Antibody Fv designs against a Bacteroidales anti-sigma factor antagonist

Target, the anti-sigma factor antagonist: MEIEILKEDNKLRIIPKGRLDTSAATEFDSKVASAGEKIDTDVEIDCHELEYISSSGLRSFISILKKARENDKKVTVNGLTPQLKSIFDMTGFSKLFNI

Starting Fv, heavy (HC) and light (LC) chains each numbered sequentially: VH: DVHLQESGPGLVKPSQSLSLTCYVTGYSITNRASWTWIRQFPGNKLEWMGYILYIGDTFYNPSLKNRISITRDTSKNQFFLKLNSVTAEDTASYYCAAELFPLKVGMAYWGQGTTLTVSS VL: QIVLTQSPAIMSASPGEKVTLTCSASSTVSTSLLYWYQQKPGSSPKLWIYSASNLASGVPARFSGSGSGTSYSLTISSLEAEDGASYFCHQTSNGLETFGGGTKLEIK

Predicted structure:
């Protein structure tokens, strides 16, 4: 699991790559926290290289959204494969991430 | 068939907390859905208050963030609203409602509503 | 929070007329996150239109929804007496939900 985080003046871009399973979700959360103590910009989660997401990975996305909402910031998820998009639809998370 | 029913005290004094229960039948509140509280003021304005997701995470209207708590009891298939430090401005009809995520069609299930008055 | 504005607050029309109700958003709302509810006096709101244009179960075909971005509408092609109600638009962007102020449609 590889995670790229790009911090820009008015945007935080998070790029998970490969499989966001239970153990990878812990590393993902740690790297997002290391990018800043709070989310004070809009966030883009770029999923073009994401192959799989677990329940723990979905909760990691929810955690990001809740932190961004503390500062009235938006979170956008893009680049989901059709299979992953179906998971977001079935779980109701499409509603949360404007998909 | 999913059915929701609100229950509460009807009258609450200013500065106290209001507490409401939503009784859910025909569907487990741990199944994929959002479990929502909405209120309607005199004059018919609707306000989304917040919801608790089937996974237990909560989302609140920022205007209520410091006063609202939504919780659940999965063993009783019930979810709850608590609103602290109420004033006359909190007088409204209170609804519980649900969106079932596999269906993706919005809040198709509503309780009948219960009126709550804040008065001295 | 996204503000939804519905004007006018009250609209009157006769049976057989075409009626269009409008909903303006303070910022862009995805069509998949835009809803309409119908409410009659003494009843709870009913889901009427979802994803901006899809009719909920049991909604008559004379109803339609359209729009994108910041401008949405609900149209009744030929008004019937039973359509007298309040209509609310609703959005759910980023899990932060808001309702419009509603339009009360009165039948002459």
């Amino acid at each position: 699991m590889e995670i790229e985080i790009l911090k820009e003046d008015n945007k935080l871009r998070i790029i998970p790559k490969g499989r966001l399973d239970t153990s990878a979700a812990t590393e993902f959360d740690s790297k997002v926290a290391s990018a800043g103590e709070k989310i004070d910009t809009d966030v883009e989660i770029d999923c073009h290289e994401l192959e799989y997401i677990s329940s723990s990975g979905l909760r990691s996305f929810i955690s990001i959204l809740k932190k961004a909402r503390e500062n009235d910031k938006k979170v956008t998820v893009n680049g989901l494969t059709p299979q992953l998009k179906s998971i977001f639809d079935m779980t109701g998370f499409s509603k949360l991430f404007n998909i | 068939d999913v059915h929701l029913q609100e229950s509460g005290p009807g009258l609450v004094k200013p500065s106290q907390s209001l507490s409401l229960t939503c009784y859910v039948t025909g569907y487990s509140i741990t199944n994929r859905a959002s479990w929502t509280w909405i209120r309607q003021f005199p004059g018919n304005k609707l306000e989304w208050m917040g919801y608790i997701l089937y996974i237990g995470d909560t989302f609140y209207n920022p205007s209520l963030k410091n006063r609202i708590s939504i919780t659940r009891d999965t063993s009783k298939n019930q979810f709850f609203l608590k609103l602290n430090s109420v004033t006359a401005e909190d007088t409204a009809s209170y609804y519980c409602a649900a969106e079932l995520f596999p269906l993706k069609v919005g809040m198709a299930y509503w309780g009948q509503g219960t009126t709550l008055t804040v008065s001295s | 929070q996204i503000v939804l504005t519905q004007s006018p607050a009250i609209m009157s029309a006769s049976p057989g007329e075409k009626v269009t109700l409008t909903c303006s958003a303070s910022s862009t709302v995805s069509t998949s996150l835009l809803y309409w509810y119908q409410q009659k006096p003494g009843s709870s709101p009913k889901l009427w239109i979802y994803s901006a244009s899809n009719l909920a179960s049991g909604v008559p075909a004379r109803f339609s929804g359209s729009g994108s971005g910041t401008s949405y509408s609900l149209t009744i092609s030929s008004l019937e007496a039973e359509d007298g109600a309040s209509y609310f638009c609703h959005q759910t962007s980023n899990g932060l939900e808001t309702f419009g102020g509603g339009t009360k449609l009165e039948i002459k």

All structures and binding outcomes here were predicted, and none were measured.

Design 1 made the swap HC Y54S in CDR-H2, and predicted affinity decreased. HC Tyr54 had rested against target Thr91 and hydrogen-bonded to its backbone. Serine, probably too short to bridge the gap, held no stable contact.

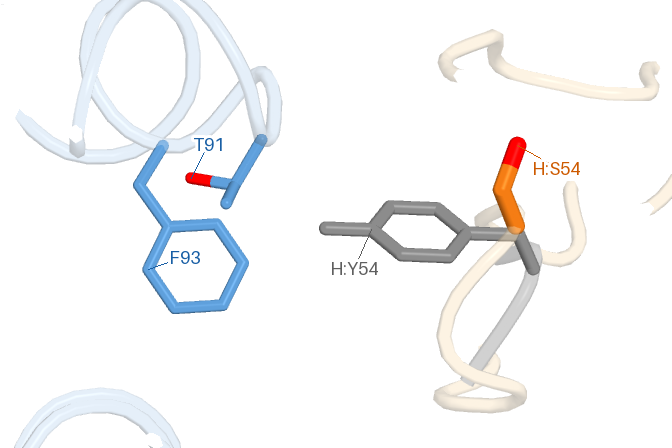
HC Y54S near target Thr91 and Phe93, with the old side chain gray, the new one orange and target residues blue. In every panel, a dashed line is a polar contact in that particular model; the text goes by what most predictions agree on, which may be fewer bonds.

Design 2 paired LC N94A with LC L96D in CDR-L3. Predicted affinity was essentially unchanged. LC Ala94 lost asparagine's contacts with target Lys74 and Asn98, but its backbone still bonded to Arg69 and newly reached Lys95. LC Asp96 only grazed target Arg69, forming no salt bridge where leucine had packed.

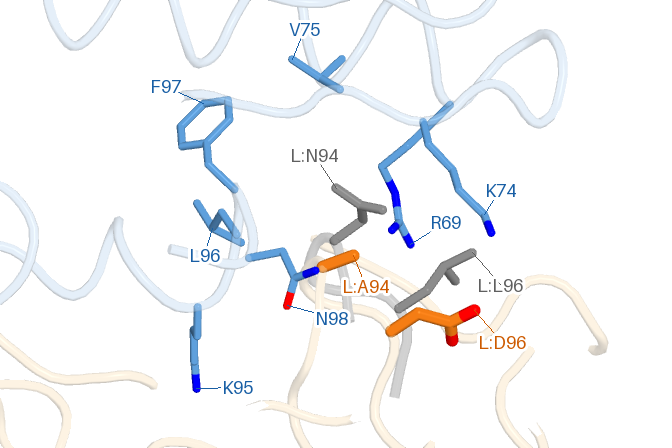
LC N94A and L96D near target Arg69, Lys74, Lys95 and Asn98.

Design 3 tried LC N94S alone, which left predicted affinity level. Serine gave up target Lys74 but preserved the hydrogen bonds to Arg69 and Asn98, and added a backbone bond to Lys95. A small polar residue seemed an adequate substitute.

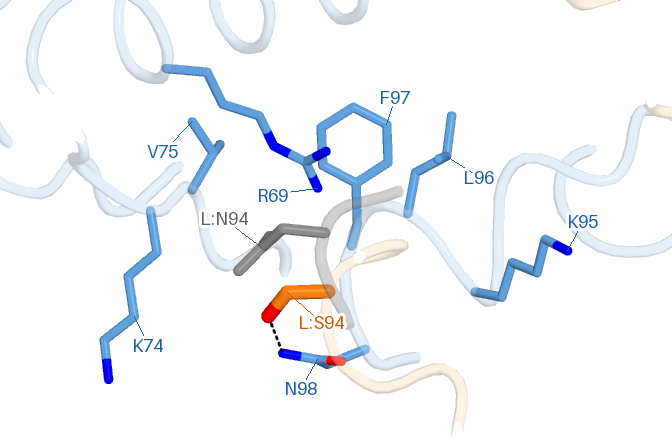
LC N94S near target Arg69, Lys74, Lys95 and Asn98.

Design 4 combined HC D57Q in CDR-H2 with HC F101H in CDR-H3, and predicted affinity fell sharply. Neutral glutamine still met target Ile62 but lost aspartate's salt bridges to Arg59 and Lys66. Histidine, more polar than phenylalanine, left target Thr91 and Gly92 and only brushed Met90. Either loss could have been responsible.

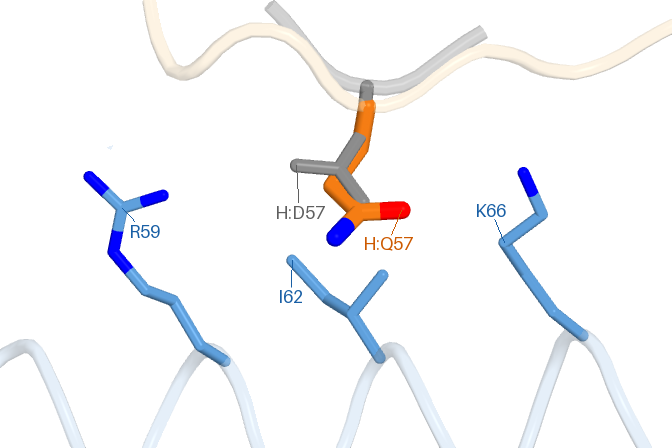
HC D57Q near target Arg59, Ile62 and Lys66.

Design 5, LC L96S, was expected to have little effect on affinity. Serine scarcely reached target Arg69, so leucine's packing there appeared dispensable.

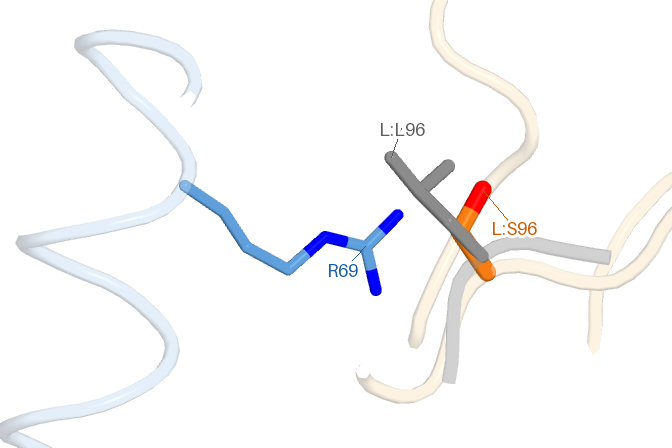
LC L96S beside target Arg69.

Design 6 introduced HC Y51M in CDR-H2, and predicted affinity increased. The tyrosine had hardly reached target Leu96, whereas methionine settled against Lys95. Its flexible, nonpolar chain may have suited the hydrocarbon stem of that lysine. This became the working design.

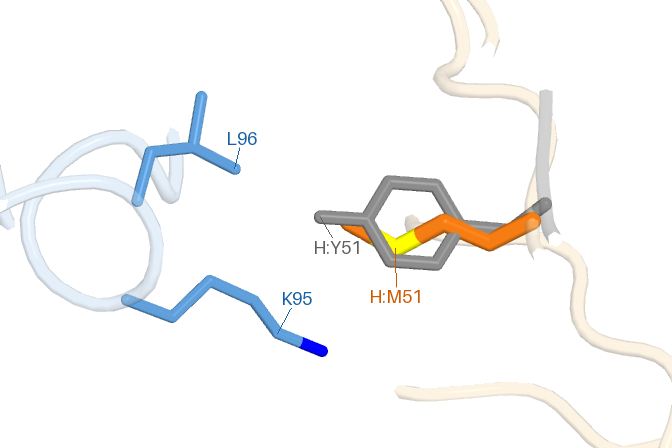
HC Y51M near target Lys95 and Leu96.

Design 7 added LC T92S in CDR-L3, with no appreciable shift in predicted affinity. Serine lay closer against target Lys95 than threonine had, but HC Met51 and Leu103 lost their contacts with that lysine, perhaps cancelling the gain. The swap was not kept.

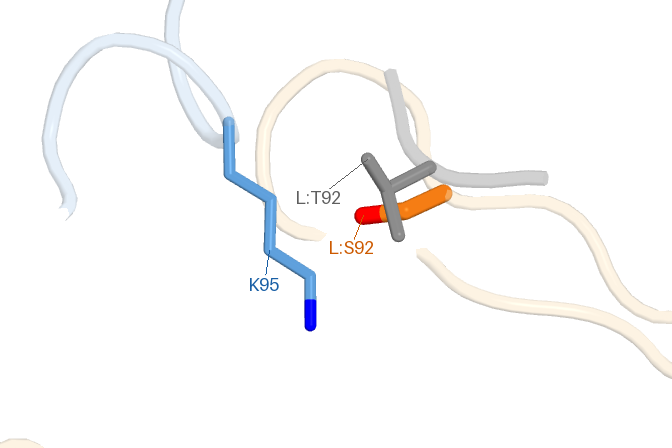
LC T92S beside target Lys95.

With HC I55F in CDR-H2, design 8 also matched the working design in predicted affinity. Isoleucine had touched target Phe93. The larger ring extended to Arg59 and Ile62 as well, and the residue's backbone bonded to Arg59. Losses elsewhere, at target Asp89 and Lys95, may have offset this.

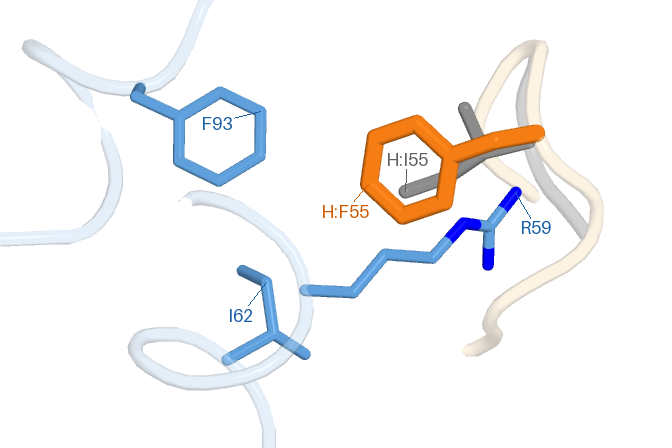
HC I55F near target Arg59, Ile62 and Phe93.

Design 9 carried HC F101M and LC L96W, a pair expected to reduce affinity. HC Phe101 had covered target Thr91, Gly92 and Lys95, while methionine retained only Gly92. Tryptophan, despite its size, made less contact with target Arg69 than leucine. Losing the phenyl ring was a plausible cause, though neither swap was tested alone.

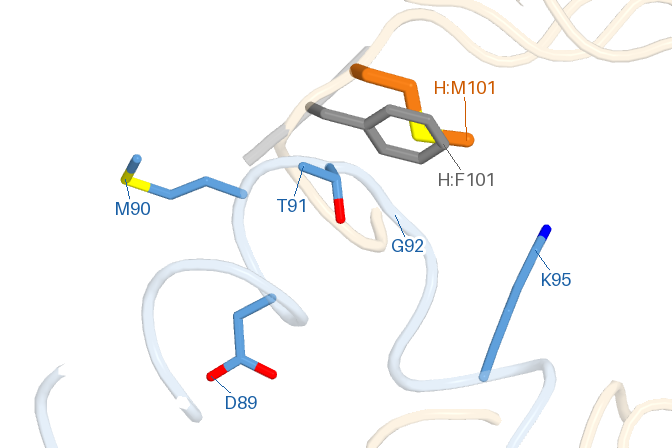
HC F101M near target Thr91, Gly92 and Lys95.

In design 10, HC D57A lowered predicted affinity. The salt bridges to target Arg59 and Lys66 disappeared, and alanine only skimmed Ile62. Its methyl group was probably too small to offer useful packing in exchange for the charge.

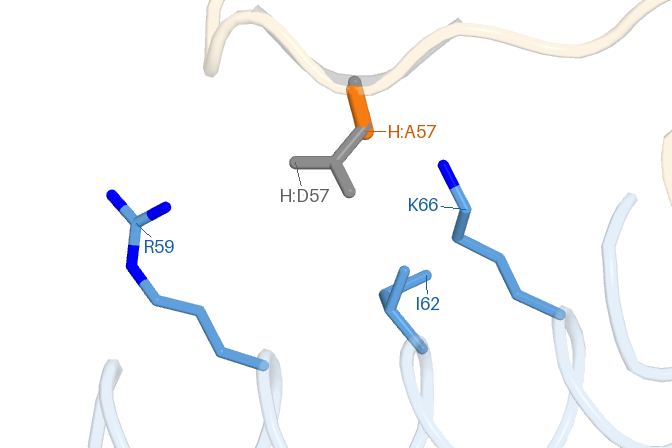
HC D57A near target Arg59, Ile62 and Lys66.

Design 11 brought in LC S93W in CDR-L3, which was expected to enhance affinity. Serine's hydrogen bond to target Asn98 gave way to tryptophan lying against both Lys74 and Asn98. The broad indole presumably covered enough surface to outweigh that bond. HC Met51 lost its contact with target Lys95, while HC Glu99 and Lys104 moved against it. The working design now held HC Y51M and LC S93W.

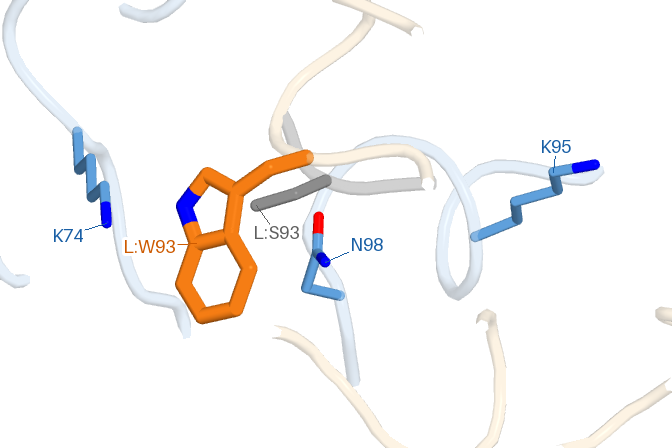
LC S93W near target Lys74, Lys95 and Asn98.

Design 12 joined HC S34L in CDR-H1 with HC D57V. Predicted affinity increased. Leucine reached target Lys95, where serine had made no lasting contact. Valine surrendered the salt bridges to target Arg59 and Lys66 but stayed against Ile62, and neighboring HC Thr58 gained another hydrogen bond to Lys66. The charge at HC 57 thus appeared unnecessary in this setting, although valine may simply have been tolerated while leucine supplied the gain. Both swaps entered the working design.

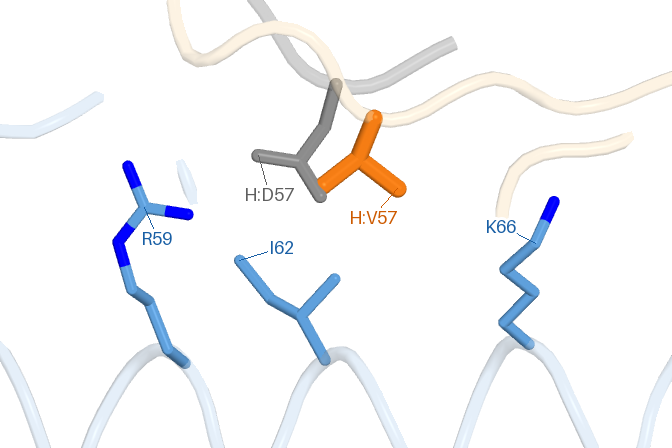
HC D57V near target Arg59, Ile62 and Lys66.

Design 13 tested LC G95F in CDR-L3, and predicted affinity dropped steeply. Glycine had only bordered target Leu96. Phenylalanine pressed against Lys95 and Leu96, and its backbone bonded to Arg69. However, LC Thr92 lost its hold on target Lys95 and Asn98, and LC Asn94 lost a backbone bond to target Leu96. The loop may have needed glycine's small size or flexibility to seat these neighbors.

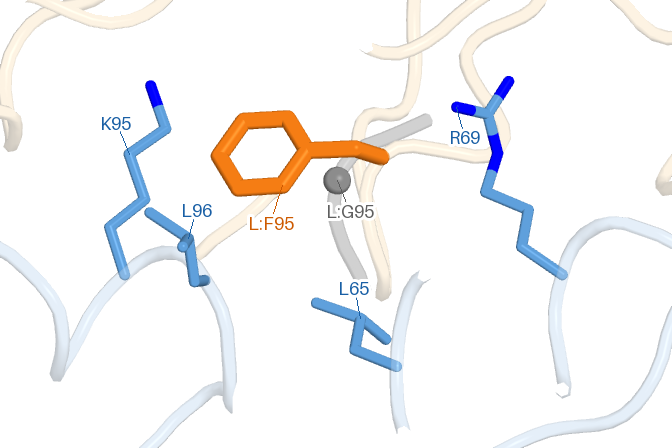
LC G95F near target Leu65, Arg69, Lys95 and Leu96.

Design 14, LC N94Y, was expected to reduce affinity. In the working design, asparagine nestled against target Leu65 and Arg69 and hydrogen-bonded to the backbones of Val75 and Leu96. Tyrosine traded these for packing along target Lys74 to Thr76, Phe97 and Asn98, while LC Ser30, Thr92 and Trp93 all lost contacts with Asn98. Since alanine and serine had been tolerated earlier, bulk was the likelier problem.

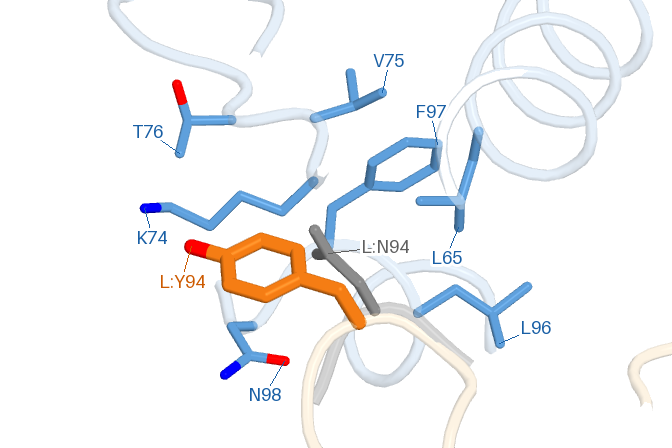
LC N94Y near target Leu65, Lys74, Val75, Thr76, Leu96, Phe97 and Asn98.

Design 15 made the swap HC T58I in CDR-H2, and predicted affinity declined. The backbone bond to target Lys66 survived, but isoleucine had no hydroxyl to maintain threonine's side-chain bond to it, which probably contributed. HC Tyr54 also slipped away from target Phe93.

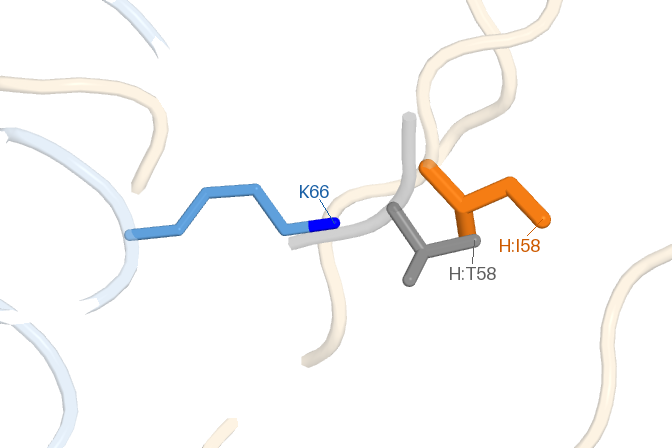
HC T58I beside target Lys66.

For design 16, HC Y54L, the decrease in predicted affinity was large. Tyrosine had bonded to the backbone of target Thr91 and leaned on Phe93, whereas leucine merely brushed Met90. Hydrogen bonds from other residues to target Lys66 and Asn98 were lost too. With serine also unfavorable, this position seemed to need tyrosine's combination of ring, reach and hydroxyl.

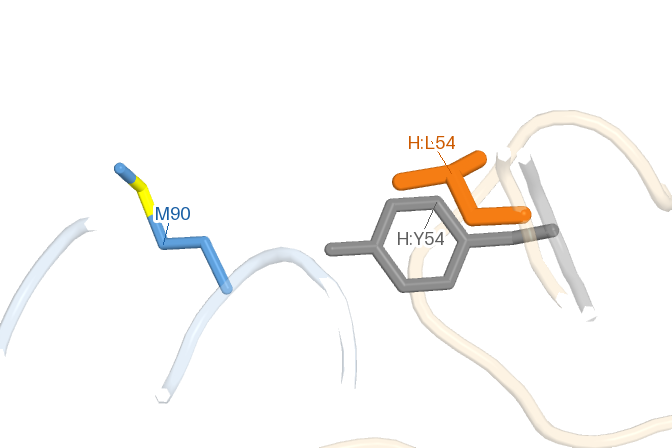
HC Y54L near target Met90, with the old binder overlaid on the new pose.

The best overall was design 12, carrying HC S34L, Y51M and D57V and LC S93W. Its interface was confidently modelled, and its predicted affinity was far above that of the starting Fv.

Final sequence: VH: DVHLQESGPGLVKPSQSLSLTCYVTGYSITNRALWTWIRQFPGNKLEWMGMILYIGVTFYNPSLKNRISITRDTSKNQFFLKLNSVTAEDTASYYCAAELFPLKVGMAYWGQGTTLTVSS VL: QIVLTQSPAIMSASPGEKVTLTCSASSTVSTSLLYWYQQKPGSSPKLWIYSASNLASGVPARFSGSGSGTSYSLTISSLEAEDGASYFCHQTWNGLETFGGGTKLEIK

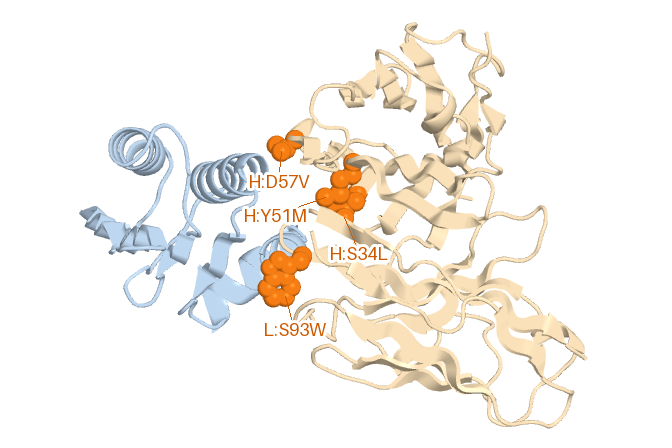
The final complex, with the target pale blue, the binder pale orange and side chains that differ from the start as orange spheres.

The predictions favored a binder that surrounded target Lys95, with nonpolar groups such as HC Leu34 and LC Leu33 alongside it, a salt bridge from HC Glu99 and a hydrogen bond from LC Tyr35. Methionine was preferred to tyrosine at HC 51, although its own contact did not persist. In CDR-H2, they favored tyrosine at HC 54 for target Thr91 and Phe93, and a hydroxyl at HC 58 for Lys66. HC 57 could offer either aspartate to target Arg59 and Lys66 or, in the company of HC Leu34, valine to Ile62. In CDR-L3, they favored a large aromatic at LC 93 over target Lys74 and Asn98, followed by a compact residue at 94 and glycine at 95.

The changes to avoid, by these predictions, were bulky rings at LC 94 or 95, replacing HC Tyr54 or Thr58, and alanine at HC 57. Replacing HC Phe101 was also suspect, though it was only tried in pairs. Extra contacts at one position did not raise predicted affinity when they came at the expense of the loop around it.